User: How does this antibody Fv sit on its target, a TetR-family transcriptional regulator from Colwelliaceae?

Target: MVKDSTVDIKKLSPRGLLILDAAQNLFYNLGFDETSLAMIIKDAGGSRRSIYNEFGNKHGLLMAVIQRQVKTQSEILTSINRDLEAKEALNQVCFKFVVGMLSPELMSLFRLVVQQVVKFPELGEMIYKNGPMTGILPLVDYLTWLTEQKILKIDNCHFSAQMLMEMAKGPLHTRSLLLPDKQVSDEEITYQVTKAVDLFLHAHKM

Starting design: VH: EVQLVESGGGLVQPGGSLRLSCAASGFTDDLSIYHWVRQAPGKGLEWVGWINSAIKMTDYADSVKGRFTISADTSKNTAYLQMNSLRAEDTAVYYCAREQNNRLYWGQGTLVTVSS VL: DIQMTQSPSSLSASVGDRVTITCRASQDISSYLAWYQQKPGKAPKLLIYSANKLQSGVPSRFSGSGSGTDFTLTISSLQPEDFATYYCQQNRGFPLTFGQGTKVEIK

Modelled complex:
Amino acid sequence: MVKDSTVDIKKLSPRGLLILDAAQNLFYNLGFDETSLAMIIKDAGGSRRSIYNEFGNKHGLLMAVIQRQVKTQSEILTSINRDLEAKEALNQVCFKFVVGMLSPELMSLFRLVVQQVVKFPELGEMIYKNGPMTGILPLVDYLTWLTEQKILKIDNCHFSAQMLMEMAKGPLHTRSLLLPDKQVSDEEITYQVTKAVDLFLHAHKM
Amino acid sequence: EVQLVESGGGLVQPGGSLRLSCAASGFTDDLSIYHWVRQAPGKGLEWVGWINSAIKMTDYADSVKGRFTISADTSKNTAYLQMNSLRAEDTAVYYCAREQNNRLYWGQGTLVTVSS
Amino acid sequence: DIQMTQSPSSLSASVGDRVTITCRASQDISSYLAWYQQKPGKAPKLLIYSANKLQSGVPSRFSGSGSGTDFTLTISSLQPEDFATYYCQQNRGFPLTFGQGTKVEIK
């Protein structure tokens, strides 16, 4: 069972990092099935042995590419400034998070993941665990703190954090998936985020 | 008709400070997203920074970070560029630009000259 | 930072010529690219947005093409008023960046 065979990105060799970058670019542009280890080696150098030693196989390499991107995206939520008014803090963190979600890198990886999860369910499990379940915890902690400070009244902070993120991104994320050449502006993200935060705060007012 | 009018440019000594203003009119949105872009004499265009007034976020080019501050007053439809610790290489025409409908609308610019 | 490399840096052309200016991004910017015209002492004027969309009021002799990293501005039949400097600009990520400019001069 390969369920917990994740790669520790911090322990990759310099060659391993080059391989990871080349793989990300090729998976993004060609797709997972169309990318061979030979193509990756051609771009990054190294050998098939190098890939097997640090990543196990092409699936392990895909897992590592996605694990890095999910971590980078989730780290945005650790930047919530508690010195700001709740509305301002939520507007800023949600804006940063939605900008990240709509990046070419994350949009391409999302399409790739959805394509692969039926035949490789451990990929879906890894993303769900590190994103919606645990990557959202800094926001959950913030909402818990707001509730303890009597600023908001929230019964289930984990649920409310998930709902806020879905409200902030949903229509624009769907549009980006279906209409990849239609630009999403900062103007559109700002409108979506500020309206989502306003609705969220109204629903949880004391 | 949309319009942006910059003001506050002039001559300043190195190490000095200057505050530029950008007065907006005719815009129909309430998001107030502004950019500052500069052009040194005979040179190309360089992005200076940005403010998203609706969410009170700013960002800056590395060349000006820590020295320049962008702010806005939405009640006055005006953006500001506070420039501190000015250097000779900051000499440029400074343009204000505002986003609307995926496009930038530009003012006519104001000249800032940093010289002894 | 996303670097924008424009070529050529200058060109000489006659009225009626077809002019092509290229712009290359250091990474994929999809269609998040604009083209501007600038005349001496004036602010940049938007010509093309979203890589290939013509701004209202801009003559149809201007067109843009490309996606990803390679982009082209074409002037199909150069007119006297088209002698100016042209810039590409990406708005995919911060900092917003511009090409170095292409000066189009009369031959």

Expert: All structures and binding effects here are computed, not measured. Numbering runs sequentially along each chain. Heavy-chain CDR-H2 covers the target helix bearing Gln92, Phe95 and Lys96, while CDR-H1 and CDR-H3 lie around target Ser185 to Thr190. The light chain meets target Tyr28, Pro104 and the loop carrying Gln183.

User: What does light-chain p.Ser31Thr do to affinity?

Expert: It leaves predicted affinity about the same. Serine and threonine both only graze target Asp181 and Gln183 from CDR-L1, so the extra methyl gains nothing evident. Serine stays.

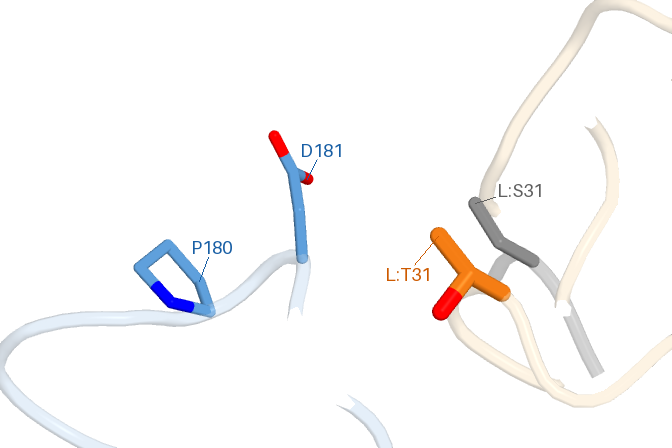
Light-chain p.Ser31Thr near target Pro180 and Asp181, with the old side chain gray, the new one orange and target residues blue. Only one of the repeated predictions is pictured each time, with dashes for its possible hydrogen bonds; some don't hold up in repeat predictions, and the text doesn't count them.

User: Is heavy-chain p.Met57Glu a gain or a loss?

Expert: A large predicted loss. In CDR-H2, methionine rests against target Phe95 and Lys96; with glutamate, no reliable pose emerges. A charged group probably suits the aromatic ring poorly, despite the nearby lysine.

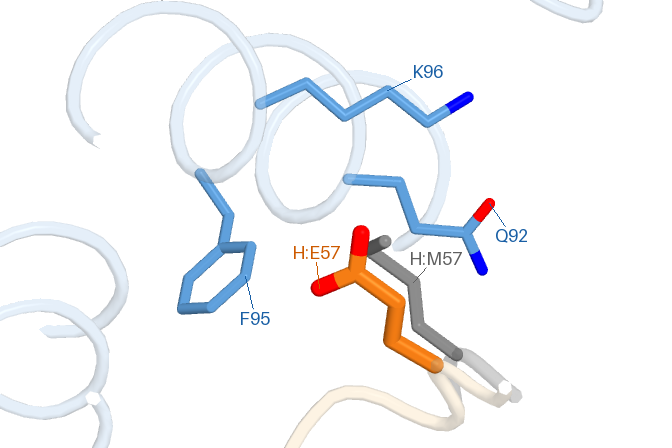
Heavy-chain p.Met57Glu overlaid on the earlier pose, beside target Gln92, Phe95 and Lys96.

User: Does light-chain p.Arg92Val make the binder stick better?

Expert: No, predicted binding is far worse. The CDR-L3 arginine lies against target Pro104, and the valine variant cannot be placed confidently. Short, branched valine may lack the necessary reach.

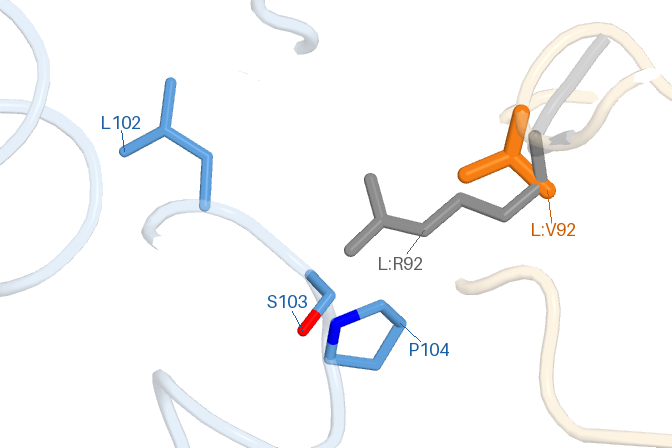
Light-chain p.Arg92Val overlaid on the earlier pose, beside target Leu102, Ser103 and Pro104.

User: How does heavy-chain p.Asn102Arg affect affinity?

Expert: It raises predicted affinity, making this variant the best design so far. The CDR-H3 asparagine hydrogen-bonds to target Ser185. Arginine instead lies along Gln183 and Ser185 and hydrogen-bonds to Gln183 and the Val184 backbone, so broader coverage of this loop may explain the gain. Light-chain Tyr32 and Asn91 give up their hydrogen bonds to the loop, while light-chain Ser30 settles against target Pro104.

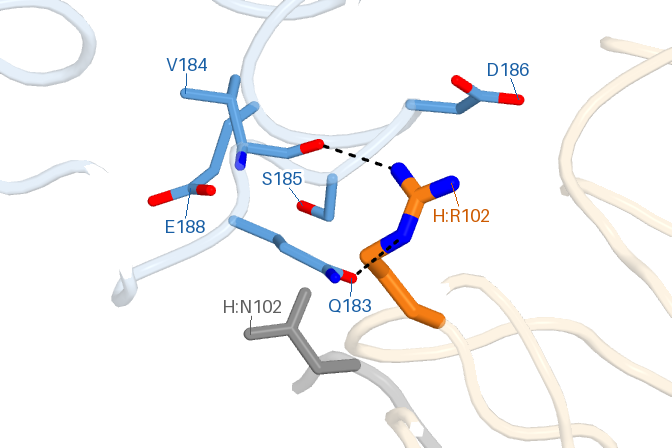
Heavy-chain p.Asn102Arg beside target Gln183, Val184, Ser185, Asp186 and Glu188.

User: Does heavy-chain p.Ile55Val count as a gain or a loss?

Expert: A large loss in the predictions. This CDR-H2 isoleucine fits against target Asn91 and Phe95, with its backbone hydrogen-bonded to Gln92. Valine is only one carbon smaller, yet yields no dependable pose, suggesting that the site needs close filling.

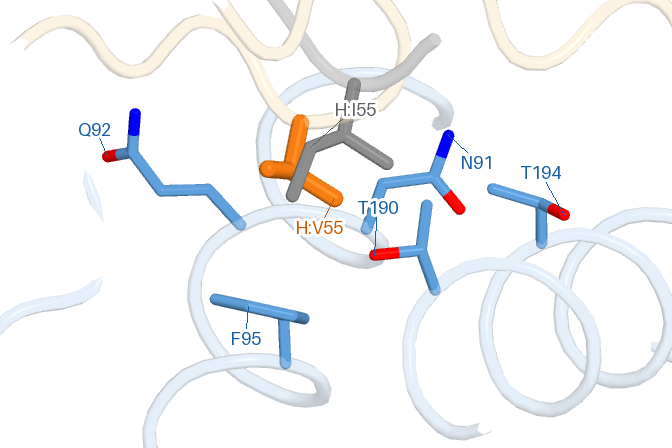
Heavy-chain p.Ile55Val among target Asn91, Gln92, Phe95, Thr190 and Thr194.

User: Does light-chain p.Ser30Leu improve binding?

Expert: No, it is predicted to make binding much worse. The small CDR-L1 serine sits against target Pro104, and leucine leaves the pose uncertain. There may be no room for its bulk.

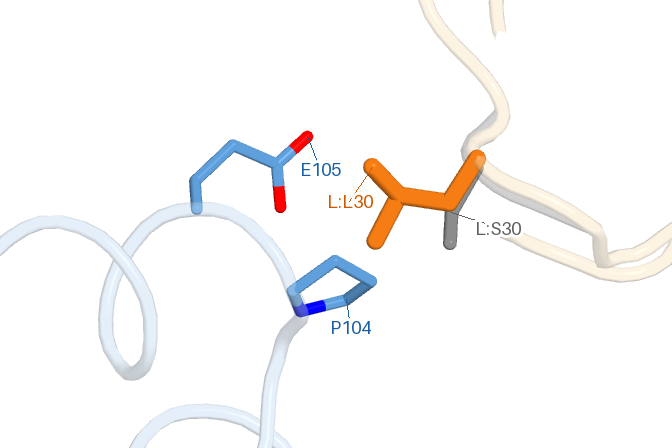
Light-chain p.Ser30Leu overlaid on the earlier pose, beside target Pro104 and Glu105.

User: What happens to affinity with light-chain p.Ser31Asn?

Expert: Little, by prediction. Ser31 now hydrogen-bonds to target Gln183, and asparagine does the same, so one small polar residue seems to stand in for another. Serine stays.

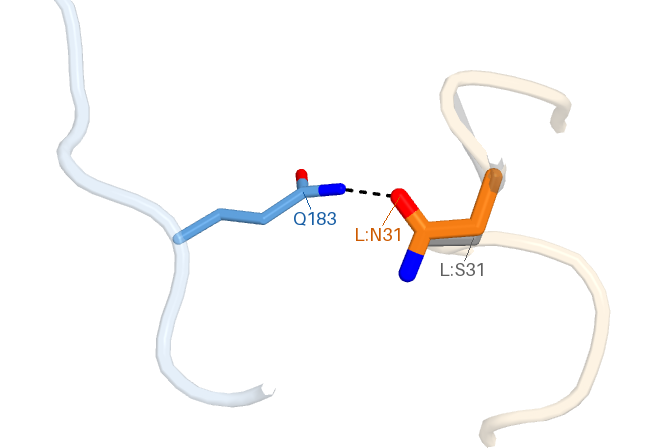
Light-chain p.Ser31Asn beside target Gln183.

User: Which way does heavy-chain p.Met57Ser move binding?

Expert: Toward a predicted loss. Methionine now spans target Gln92, Phe95 and Lys96, whereas serine only brushes Gln92. Heavy-chain Leu31 gains contact with target Thr190, apparently too little to replace that nonpolar cover.

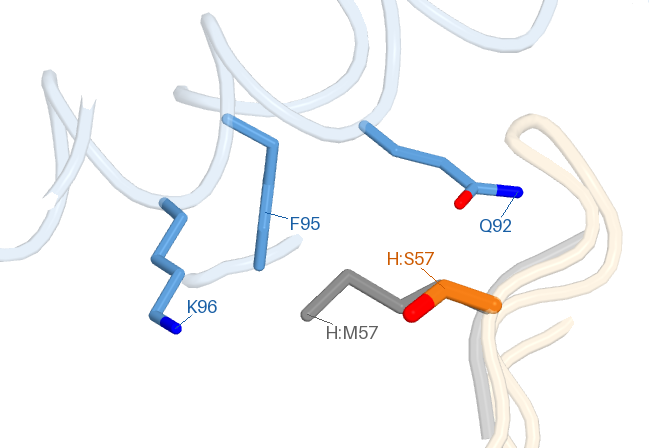
Heavy-chain p.Met57Ser beside target Gln92, Phe95 and Lys96.

User: Does light-chain p.Tyr32Trp tighten binding?

Expert: No, modelled binding weakens. The CDR-L1 tyrosine rests on target Gln183. Tryptophan keeps that contact and adds Pro104, and light-chain Asp28 gains contact with target Tyr28, so the contacts do not explain the loss.

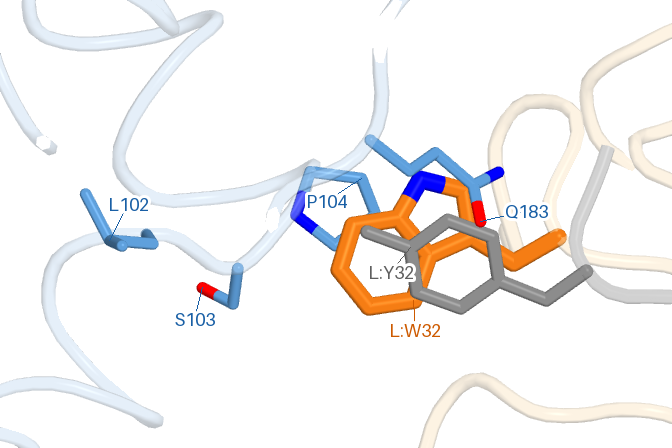
Light-chain p.Tyr32Trp beside target Leu102, Ser103, Pro104 and Gln183.

User: What does heavy-chain p.Gln100Pro do to affinity?

Expert: It raises predicted affinity, and the best design so far now carries both Pro100 and Arg102. Glutamine only grazes target Glu187, and proline only grazes Ser185 and Glu187, so the effect is probably indirect, perhaps through stiffening CDR-H3.

Target Glu187 trades a hydrogen bond to the heavy-chain Asn101 backbone for bonds to the backbones of heavy-chain Ser32 and Ile33. It also no longer sits close to the like-charged heavy-chain Glu99, and Arg102 gains packing against target Val184.

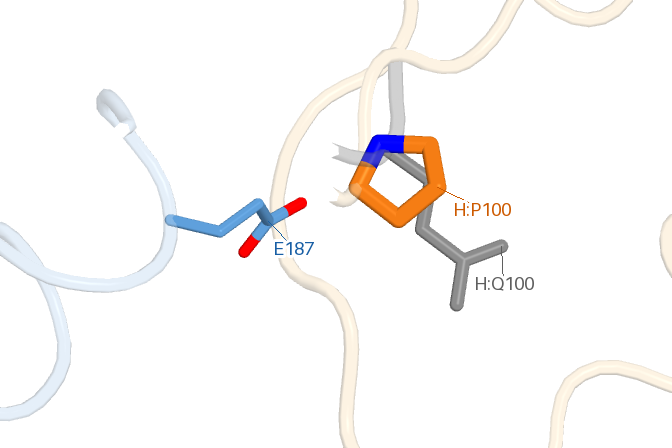
Heavy-chain p.Gln100Pro beside target Glu187.

User: Is heavy-chain p.Arg102Val a gain or a loss?

Expert: Seemingly a wash in the predictions, so arginine stays. Valine still lies against target Gln183 and Ser185 but loses both the packing and the hydrogen bond with Val184. Light-chain Ser31 and Ser50 also lose their bonds to Gln183. With Pro100 present, the packing both residues share may matter more than charge.

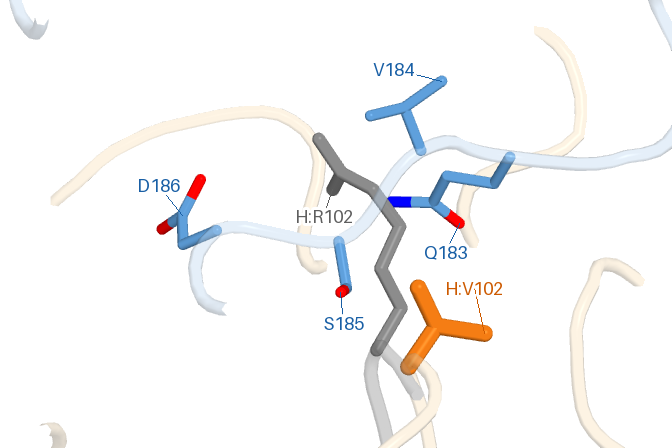
Heavy-chain p.Arg102Val beside target Gln183, Val184, Ser185 and Asp186.

User: Does heavy-chain p.Met57Asp strengthen binding?

Expert: No, predicted binding is worse. Aspartate keeps methionine's contact with target Gln92 but loses Phe95 and Lys96. Salt bridges form from heavy-chain Lys56 to target Glu88 and from heavy-chain Arg102 to target Asp186, while Arg102 and heavy-chain Leu31 lose packing. As with glutamate and serine, missing nonpolar cover is the likely cost.

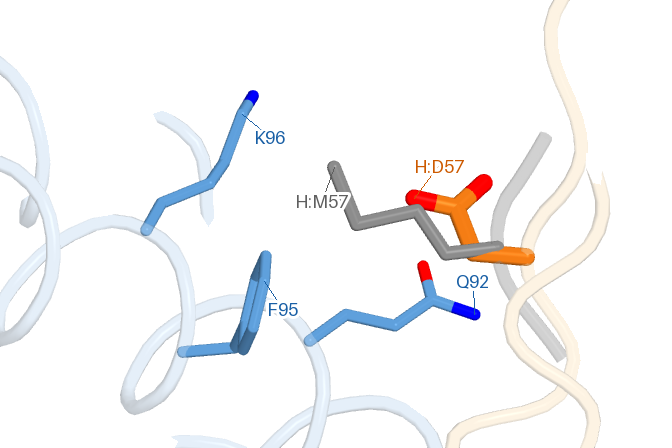
Heavy-chain p.Met57Asp beside target Gln92, Phe95 and Lys96.

User: How does light-chain p.Asp28Thr change affinity?

Expert: Predicted affinity barely moves, and aspartate stays. It rests on target Tyr28 from CDR-L1, whereas threonine merely skims Glu105. The same two heavy-chain salt bridges appear, and Arg102 loses packing on target Val184. The Tyr28 contact seems dispensable.

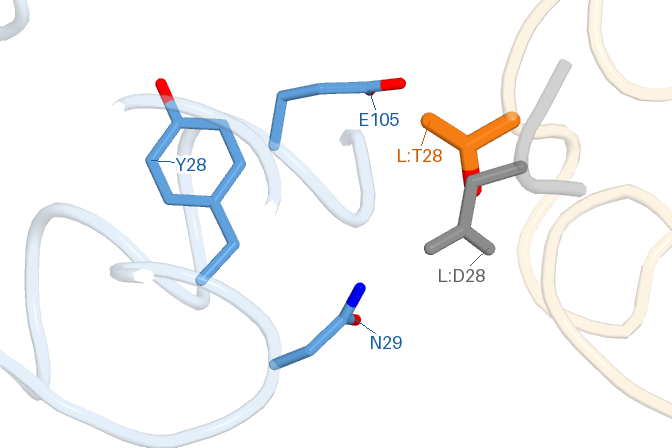
Light-chain p.Asp28Thr near target Tyr28, Asn29 and Glu105.

User: Does heavy-chain p.Leu31Arg help or hurt?

Expert: It hurts predicted binding. The CDR-H1 leucine presses against target Glu187, which arginine hardly reaches despite its opposite charge. Heavy-chain Ser32 gains a hydrogen bond to Glu187, but heavy-chain Arg102 loses packing on target Val184, and light-chain Lys53 loses its bond to the target Asp181 backbone. Fit appears to outweigh charge here.

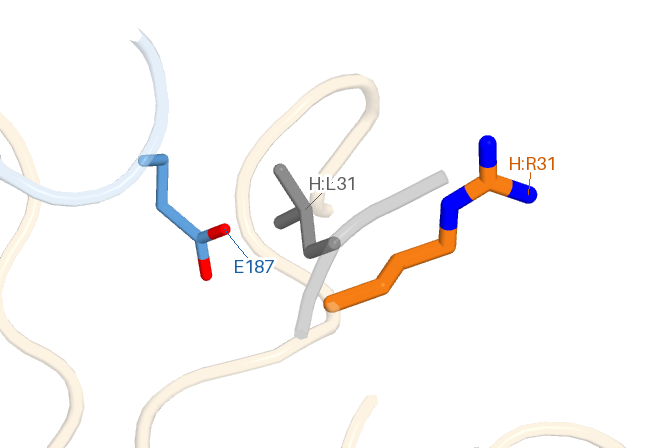
Heavy-chain p.Leu31Arg beside target Glu187.

User: Does heavy-chain p.Trp50Asn make it stick better?

Expert: No, predicted binding stays roughly level, and tryptophan is kept. Its ring meets target Phe95 from CDR-H2, while asparagine makes no consistent contact, and the light-chain Lys53 bond is lost too. Heavy-chain Ile55 and Met57 may cover Phe95 well enough alone.

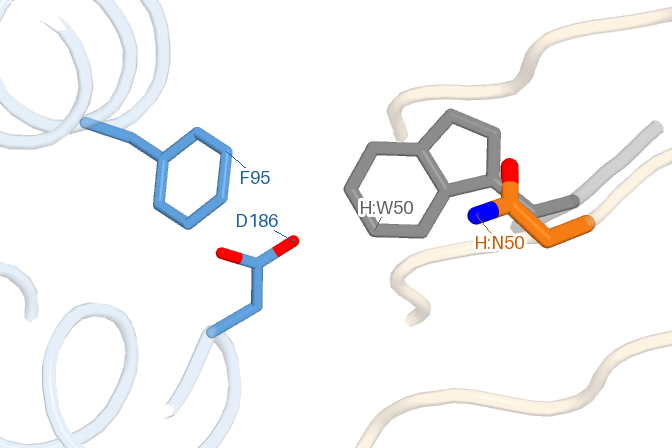
Heavy-chain p.Trp50Asn near target Phe95 and Asp186.

User: What does light-chain p.Asp28Leu do to affinity?

Expert: It leaves computed affinity about the same, so aspartate remains. Both residues lie against target Tyr28, and heavy-chain Arg102 gains a salt bridge to target Asp186. Acidic, polar and nonpolar side chains all seem tolerated here.

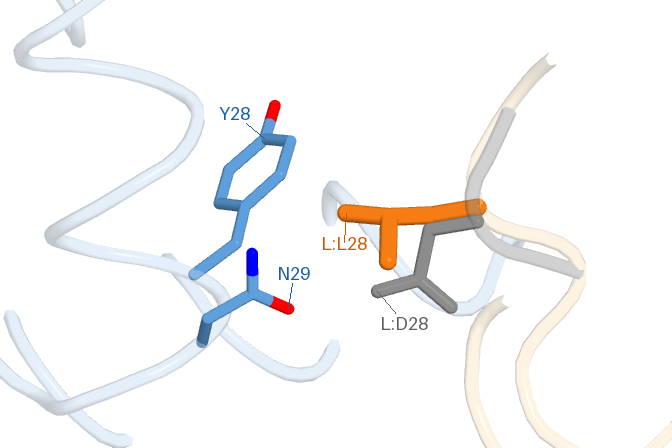
Light-chain p.Asp28Leu beside target Tyr28 and Asn29.

User: Is light-chain p.Ser50Asn a gain or a loss?

Expert: Neither, by prediction, and serine stays. In CDR-L2 it hydrogen-bonds to target Gln183, while asparagine only skims Asp181 and Gln183. Light-chain Lys53 also loses its bond to the Asp181 backbone. These bonds may be worth little because water can replace them.

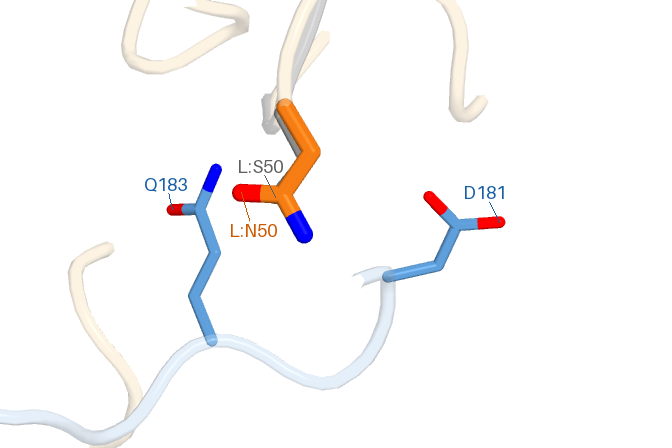
Light-chain p.Ser50Asn beside target Asp181 and Gln183.

User: Which design is best overall?

Expert: The one carrying heavy-chain p.Gln100Pro + p.Asn102Arg. It is predicted to bind far better than the start, with a confidently modelled interface.

Final design: VH: EVQLVESGGGLVQPGGSLRLSCAASGFTDDLSIYHWVRQAPGKGLEWVGWINSAIKMTDYADSVKGRFTISADTSKNTAYLQMNSLRAEDTAVYYCAREPNRRLYWGQGTLVTVSS VL: DIQMTQSPSSLSASVGDRVTITCRASQDISSYLAWYQQKPGKAPKLLIYSANKLQSGVPSRFSGSGSGTDFTLTISSLQPEDFATYYCQQNRGFPLTFGQGTKVEIK

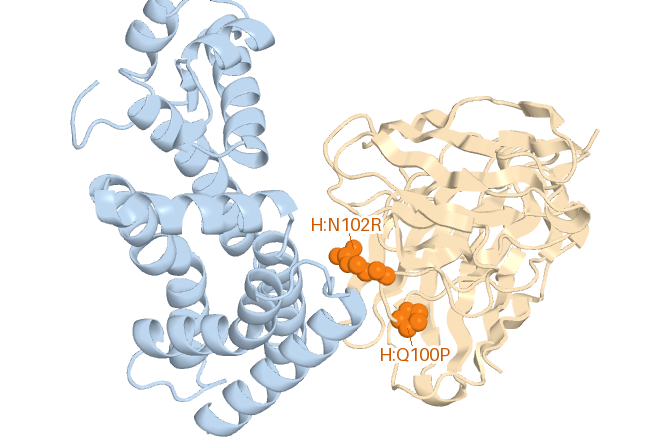
The final complex, with the target pale blue, the binder pale orange and side chains that differ from the start as orange spheres.

User: What does this target want from a binder?

Expert: The predictions favor close nonpolar cover of the helix around target Phe95, supplied by heavy-chain Ile55 and Met57, and heavy-chain Leu31 against target Glu187. In CDR-H3, they favor proline at 100 and a residue at 102 that packs along target Gln183 and Ser185, whether arginine or valine. Near target Pro104, they favor a small light-chain Ser30, Tyr32, and the long Arg92, which forms a salt bridge with target Glu105 in the final model. Light-chain positions 28, 31 and 50 and heavy-chain 50 tolerate the replacements tried.

They argue against shortening heavy-chain Ile55 or light-chain Arg92, putting acidic or small polar residues at heavy-chain 57, and enlarging light-chain 30 or 32. They also discourage trading a snug contact for an opposite charge, as at heavy-chain 31.